# Side-chain replacements in a minibinder against a CtsR family regulator

The target was a CtsR family transcriptional regulator from a Bacillota bacterium.

Target sequence: MASLADLIESYIKQQLRRSENQAIAISRAQLAELFSCVPSQINYVLTTRFTMERGYMIESRRGGGGYIRIVRVDKSDRPRMAEQLLLEIGDEISESQAEQFLASFRELGVLSDKQKRVIRALLQRETAQIGQGRARLRASLLRSLVILIMQCNNENEV

Starting minibinder, 65 residues: NNFFLSKEQLDKFLENLKEQLLDFLKEIIIEESGGSEEENEKKIEEAKKRADKAFDELKKVFLDD

Folding the sequences together gives this model.
Amino acid sequence: MASLADLIESYIKQQLRRSENQAIAISRAQLAELFSCVPSQINYVLTTRFTMERGYMIESRRGGGGYIRIVRVDKSDRPRMAEQLLLEIGDEISESQAEQFLASFRELGVLSDKQKRVIRALLQRETAQIGQGRARLRASLLRSLVILIMQCNNENEV
Amino acid sequence: NNFFLSKEQLDKFLENLKEQLLDFLKEIIIEESGGSEEENEKKIEEAKKRADKAFDELKKVFLDD
């Protein structure tokens, strides 16, 4: 008998297969309502079944309506994934947006807790030295760090 | 094993990133201070020392030392 987590996983995978761009946007609340469960159960499925190791990336934006974006990423498409991430960071990023980005990488297992803390401290410390251009500097540093992170995690067995 | 980059490639990548940081800080320091060359050079030198320390920490956590 399929577990609730199996049903939620199957639903999300079906929506991804029907998507033209291998990505969907959906609310945790809408999923929880659809499956008559609490949002923490949705978070459990997202963090255990839709991992980078399994070829998925999850983008979460707080204050943006509660939606998450789930992207299916083929291992051969990692350069495209890096390009997509760089576009989402853009030329400027707020401190809260950068923190959400780092938290997403930590949830996906791309960063360790120690790596996340050191990166966050770097971003906070260096932007605190200036009065203007903080968001621009933050974005520039974060974009370069994404490239580093992807190079460190680009190693795969085939 | 978790290193796609060699130590030399990582060092070069981080050095380039540090140069990018210092270029940004130099431009902002000059704009904000109003152009006192001696004060700007002192702030830039302090920024270099801070960046060296921060990037050594960053290197360690990616090398898993």

The site lay along the target's C-terminal helices, where V118, I119, L122, L137, L141 and L148 formed a hydrophobic surface edged by polar residues such as Q115, E126 and S144. The binder met it with an N-terminal loop and two helices. Helix 1 ran from target L148 toward the target loop at I130, while helix 2 ran back past target E126, L122 and V118. All structures here were modelled, and every effect on binding was a prediction, not a measurement.

## Round 1: L5->M

The L5->M replacement likely weakened engagement with the target. In the binder's N-terminal loop, L5 had rested against target Q151. With the more flexible methionine, the binder could not be placed reliably, which left no new contacts to explain the decline. Leucine stayed.

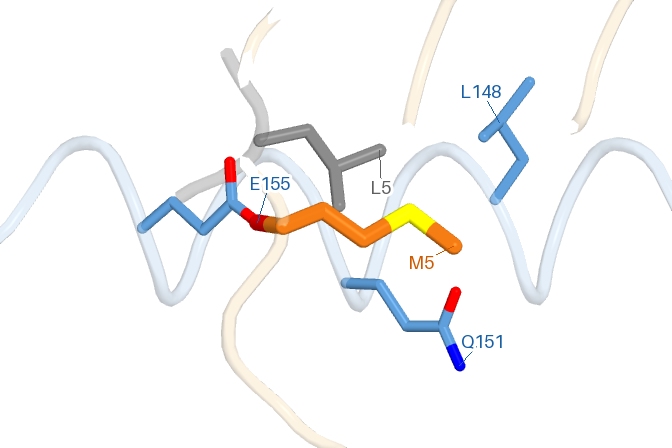
L5->M near target L148, Q151 and E155, with the old side chain gray, the new one orange and target residues blue. These views use one predicted model apiece and draw its polar contacts as dashes; the discussion ignores those that don't recur across predictions.

## Round 2: L14->S

As a variant of the best design so far, L14->S was predicted to be a weaker binder. L14, in helix 1, had only grazed target L148, yet the serine version had no dependable binding geometry. A small polar group may have deprived the binder of hydrophobic support beside the interface.

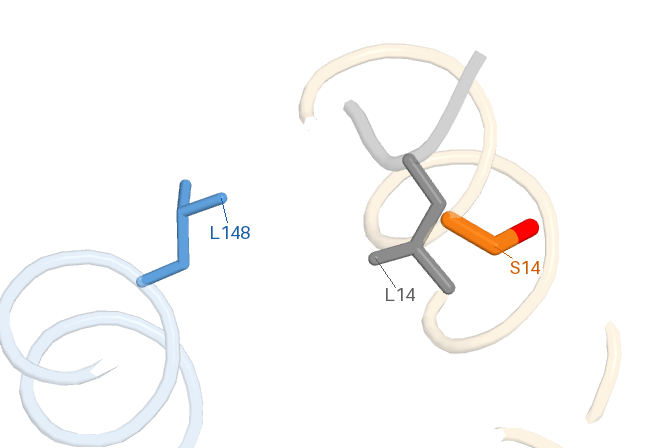
L14->S beside target L148.

## Round 3: F55->V

For F55->V, the predicted call was no real difference. The helix 2 phenylalanine had lain against target L122. Valine was smaller but still hydrophobic, though the variant's placement was too uncertain to show whether it did the same job. F55 was retained.

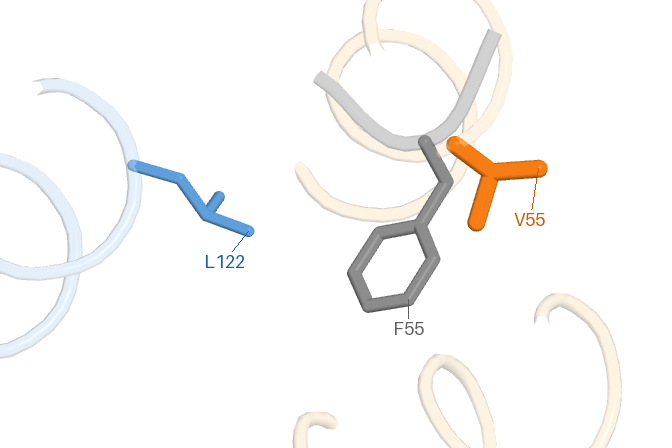
F55->V beside target L122.

## Round 4: V61->E

The V61->E mutant looked like a step backward in the predictions. Near the end of helix 2, V61 had nestled among target K114, Q115 and V118, with its backbone hydrogen-bonded to Q115. The variant gave no trustworthy arrangement. The cost of partly burying a carboxylate may have outweighed any attraction to the target lysine.

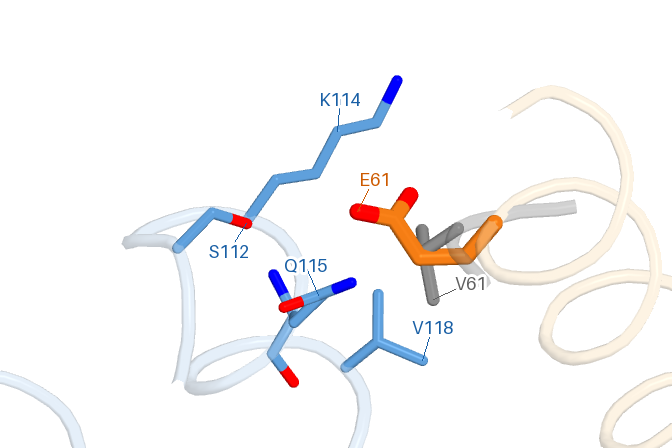
V61->E laid onto the earlier design's pose, with target S112, K114, Q115 and V118.

## Round 5: I28->A

The I28->A variant was predicted to bind far better than the best design so far, which was still the starting sequence. Both side chains reached from helix 1 to target I130, but with alanine present, binder F24 also settled against I130.

Trimming a bulky, β-branched residue plausibly let the helix fit more closely against the target loop, and alanine's preference for helices may have helped. A28 was carried forward.

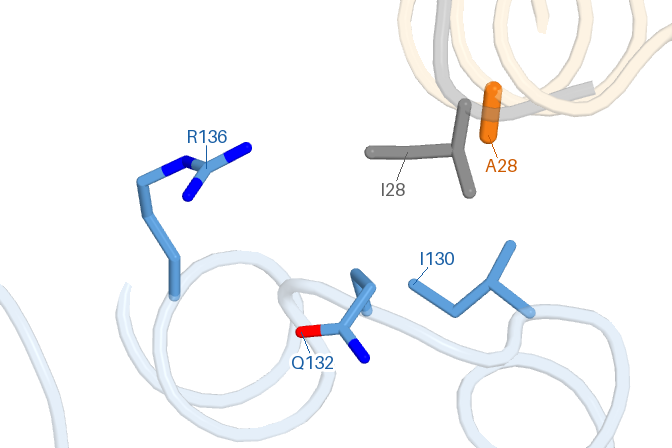
I28->A with target I130, Q132 and R136.

## Round 6: F3->L

With F3->L, predicted engagement remained about steady. The loop phenylalanine had brushed target Q151, N154 and E155, whereas leucine brushed target R78 and C152. Binder F62 also lost its contact with C152. One set of glancing contacts seemed about as useful as another, and F3 stayed.

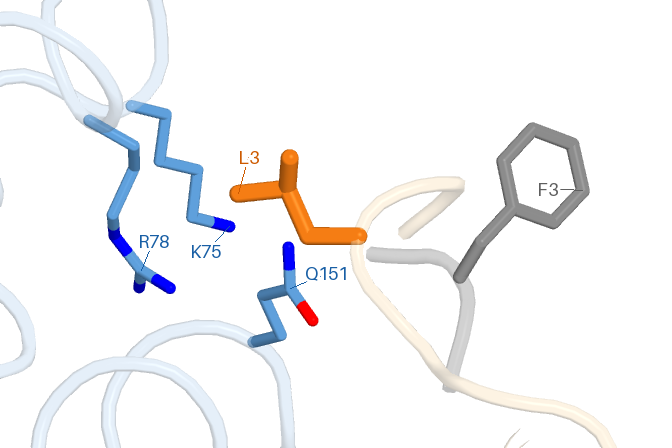
F3->L with the old binder laid onto the new pose, showing target K75, R78 and Q151.

## Round 7: E57->D

E57->D was computed to be about as effective a binder as the best design so far. Glutamate in helix 2 had leaned on target V118, which the shorter aspartate scarcely reached. The charge was preserved, and the extra methylene apparently mattered little. The replacement was not kept.

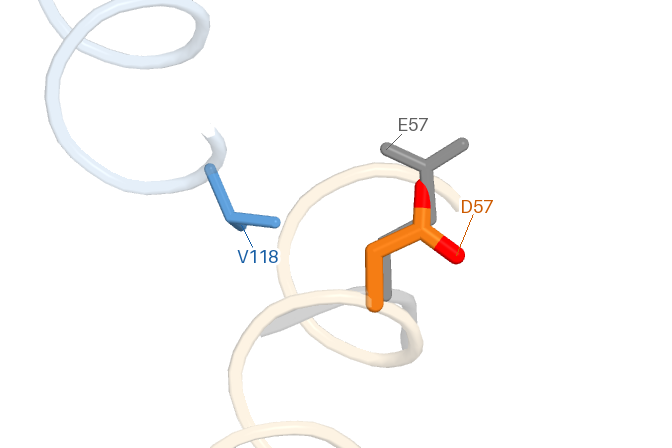
E57->D beside target V118.

## Round 8: L14->F

For L14->F, the predicted call was worse. Leucine's light touch on target L148 gave way to no lasting contact, and the binder shifted. Binder F13 traded target S144 and I147 for L145, and binder L5 no longer lay against target Q151. Binder L17 gained target L141, and binder Q20 hydrogen-bonded to the backbone of target S140, but these gains did not compensate.

Taken with the serine result, this suggested that position 14 needed a medium-sized hydrophobic residue to seat the helix.

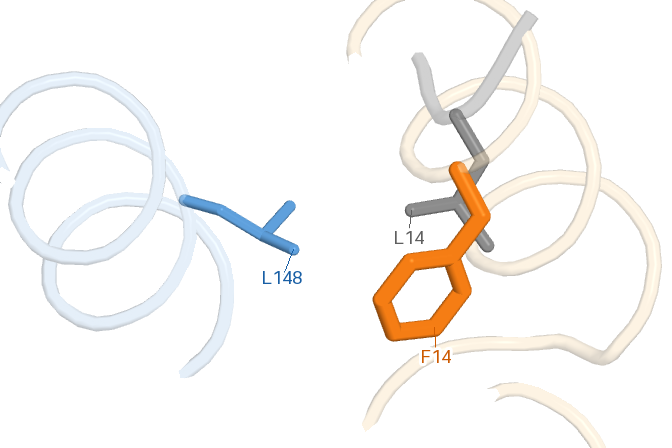
L14->F beside target L148.

## Round 9: L58->F

Frankly, the modelled L58->F mutant looked like a large step backward. L58, in helix 2, had pressed against target V118, and no reliable complex emerged with phenylalanine. The rigid ring was probably too bulky for the space between binder and target helices.

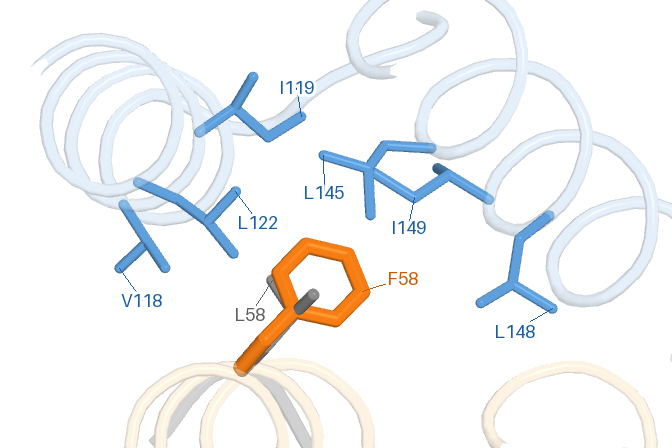
L58->F among target V118, I119, L122, L145, L148 and I149.

## Round 10: L25->N

Against this target, L25->N was predicted to be a far worse binder than the best design so far. L25, in helix 1, had skimmed target E126, Q129, I130 and L137, while asparagine skimmed only E126 and I130. The binder moved, bringing its L17 onto target L141. It lost the packing of its R50 against target E126 and its F62 against target C152, along with a hydrogen bond from its D65 to target S112.

Such distant effects suggested that leucine helped hold the helices in position, a role poorly suited to a polar amide.

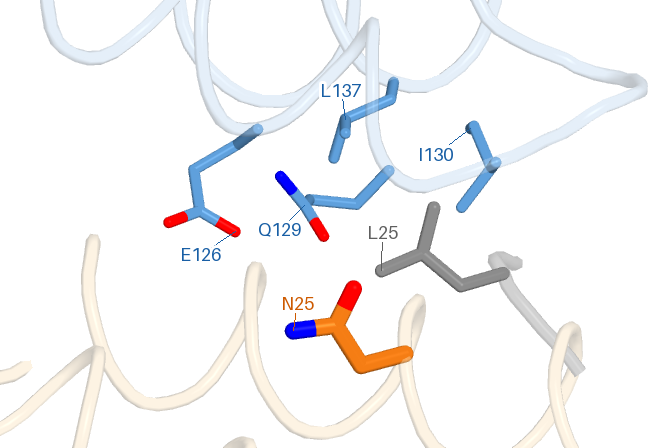
L25->N with target E126, Q129, I130 and L137.

## Round 11: Q20->D

The Q20->D variant's engagement with the target likely held steady. Glutamine in helix 1 had hydrogen-bonded to target S140 and S144. The shorter aspartate made no persistent contact, while binder F3 gained one with target C152. Those hydrogen bonds may have offered little advantage over bonds to water. Q20 remained.

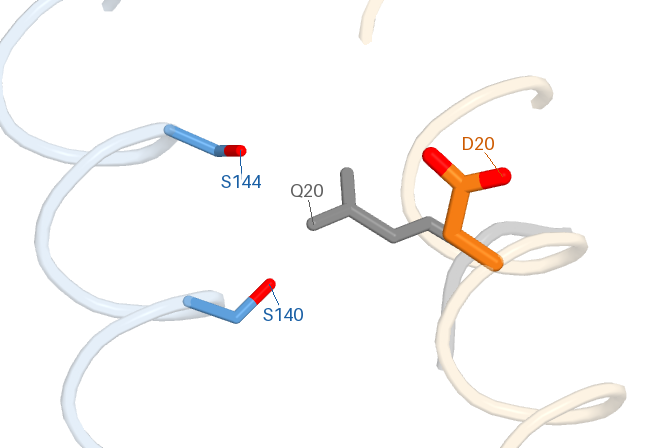
Q20->D with target S140 and S144.

## Round 12: L10->Y

As a variant of the best design so far, L10->Y was expected to be a much weaker binder. L10, in helix 1, had sat against target L148, and tyrosine left the binder's position unresolved. Its large ring and polar hydroxyl probably fitted poorly into this aliphatic contact.

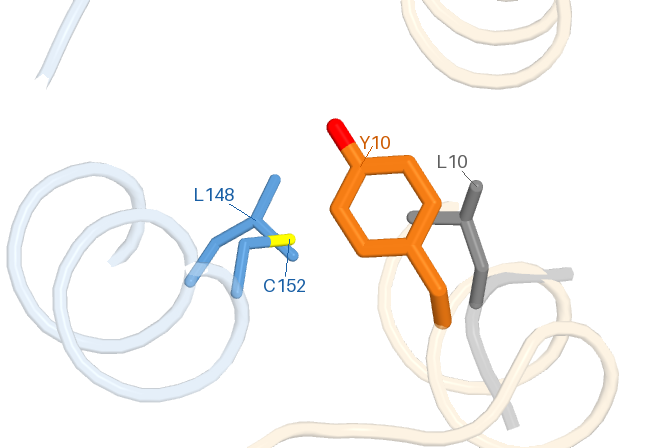
L10->Y laid onto the earlier design's pose, with target L148 and C152.

## Round 13: L25->I

For L25->I, the computed call was worse. Isoleucine turned leucine's faint contacts with target Q129 and I130 into firm ones, and binder L17 gained target L141. However, binder R50 lost both its packing and its salt bridge with target E126.

Both replacements at position 25 had now disturbed that pairing, suggesting that leucine's shape mattered as well as its hydrophobicity. L25 stayed.

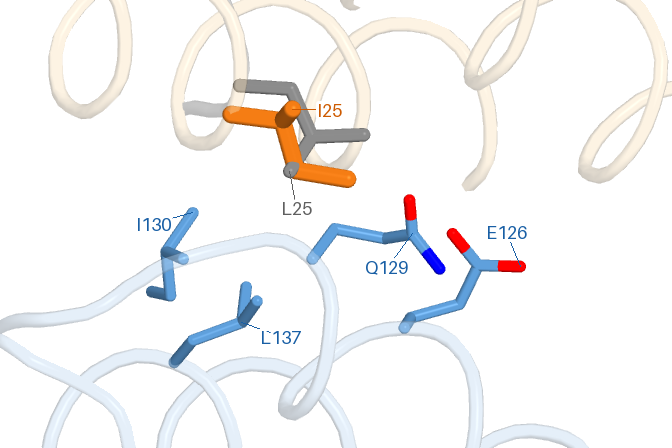
L25->I with target E126, Q129, I130 and L137.

## Round 14: L10->I

The L10->I mutant looked like an improvement in predicted binding. Isoleucine kept the contact with target L148 and added target C152. In the binder's loop, F3 gained target M150 and Q151, and F4 gained Q151. At the other end of the binder, D65 let go of target S112 and Q115.

Unlike tyrosine, isoleucine preserved leucine's size and aliphatic character, and its different branching may have helped seat the neighbouring loop. I10 was carried forward alongside A28.

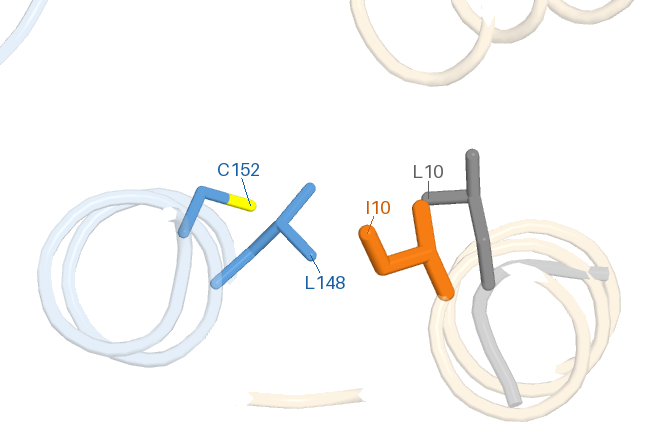
L10->I with target L148 and C152.

## Round 15: L5->M

On this updated background, L5->M was predicted to bind about as well as the best design so far. Both residues lay against target Q151 and shared a backbone-to-backbone hydrogen bond with it. Binder F3 gained a backbone hydrogen bond to Q151, while binder Q20 lost its bond to target S144.

The same replacement had fared worse in round 1, so a better-anchored loop may have become more forgiving. L5 was retained.

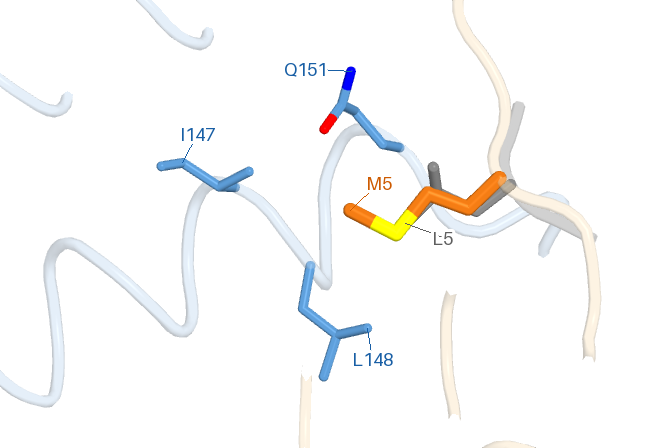
L5->M with target I147, L148 and Q151.

## Round 16: A54->H

With A54->H, engagement likely stayed about the same. Alanine in helix 2 had hardly reached target L122 and R125. Histidine contacted both, plus target E126, to which it also hydrogen-bonded, while binder R50 lost its packing against R125. That loss and the cost of burying a polar ring may have cancelled the gains. A54 stayed.

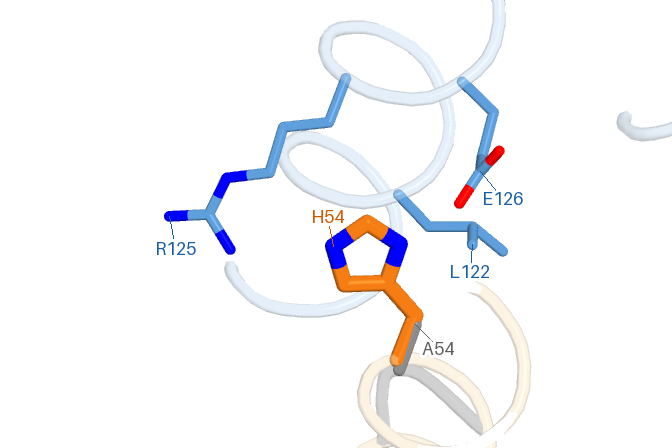
A54->H with target L122, R125 and E126.

## Round 17: F13->Y

F13->Y was modelled as a weaker binder than the best design so far. F13, in helix 1, had covered target S144, I147 and L148. Tyrosine added a hydrogen bond to the S144 backbone but gave up I147. Binder F3 left target R78, P79 and M150 and picked up C152.

Accommodating the hydroxyl seemed to cost more in packing than its hydrogen bond returned, and phenylalanine was kept.

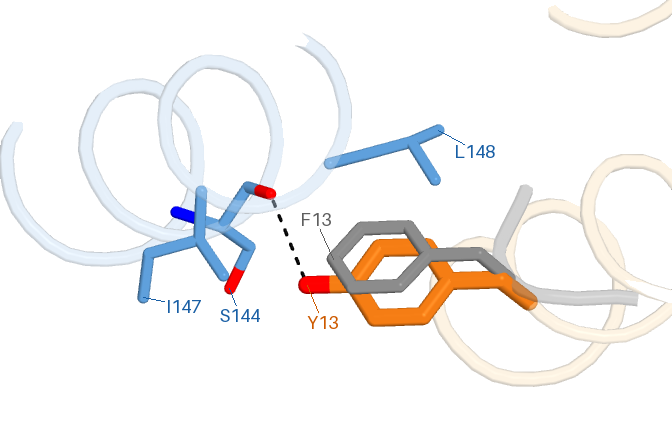
F13->Y with target S144, I147 and L148.

## Round 18: E41->K

For E41->K, the predicted call was essentially no difference. Neither residue at this helix 2 position made sustained contact with the target, which probably explained why reversing the charge mattered so little. The replacement was not adopted.

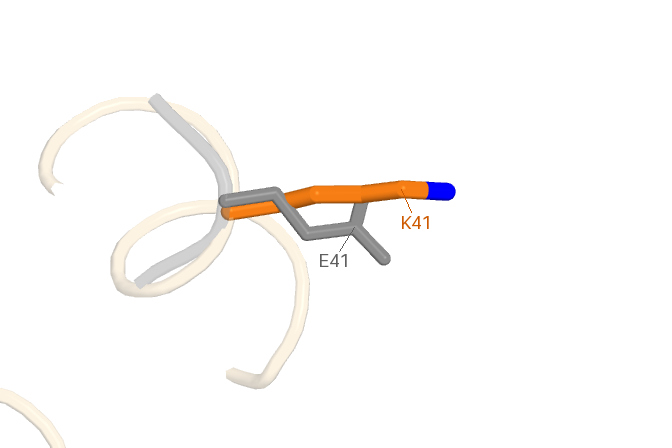
E41->K, with no target residue close enough to be drawn.

## The design carrying I28->A and L10->I

The best design overall combined I28->A with L10->I. It was predicted to bind far better than the start, and its interface was modelled with confidence.

Final sequence: NNFFLSKEQIDKFLENLKEQLLDFLKEAIIEESGGSEEENEKKIEEAKKRADKAFDELKKVFLDD

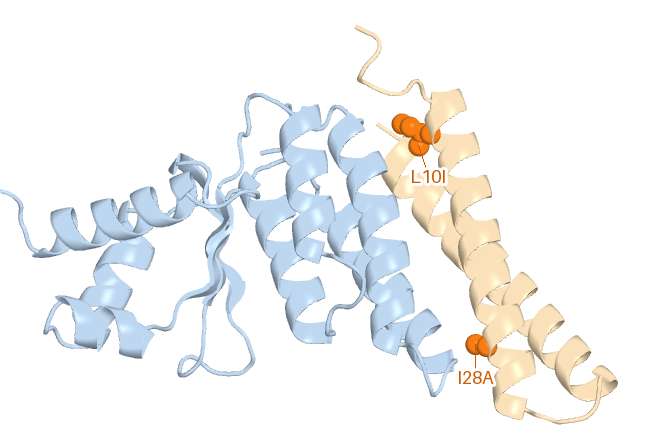
The whole final complex, with the target pale blue, the binder pale orange and the changed side chains, I10 and A28, as orange spheres.

## What the predictions favored

The predictions favored a closely fitted hydrophobic face. On binder helix 1, I10, F13 and L14 gathered around target L148, L17 met target S144 and L145, and L21 and F24 covered target L137. Position 10 did best with a β-branched aliphatic residue, position 13 with a ring lacking a hydroxyl, and position 28 with a small side chain against target I130. On helix 2, binder L58 and V61 supplied modestly sized nonpolar groups at target V118, while binder F62 spanned target I119, L148 and I149. Leucine was preferred at binder positions 14 and 25, probably for structural support.

Polar contacts framed this face: binder R50 formed a salt bridge with target E126, binder E32 bonded to the backbone of target G131 and Q132, and binder L5 paired its backbone with that of target Q151, beside the binder's aromatic F3 and F4. Binder F4, L17, L21, F24, E32, R50 and F62 were never replaced, so their roles rested on modelled contacts alone.

The predictions argued against aromatic residues at binder positions 10, 14 and 58, polar ones at 14 and 25, β-branching at 25 and a negative charge at 61. The replacements tried at 3, 20, 41, 54, 55 and 57 made little difference. Added hydrogen bonds did not by themselves improve predicted binding, and both gains came from adjusting the size or branching of a hydrophobic side chain already at the interface.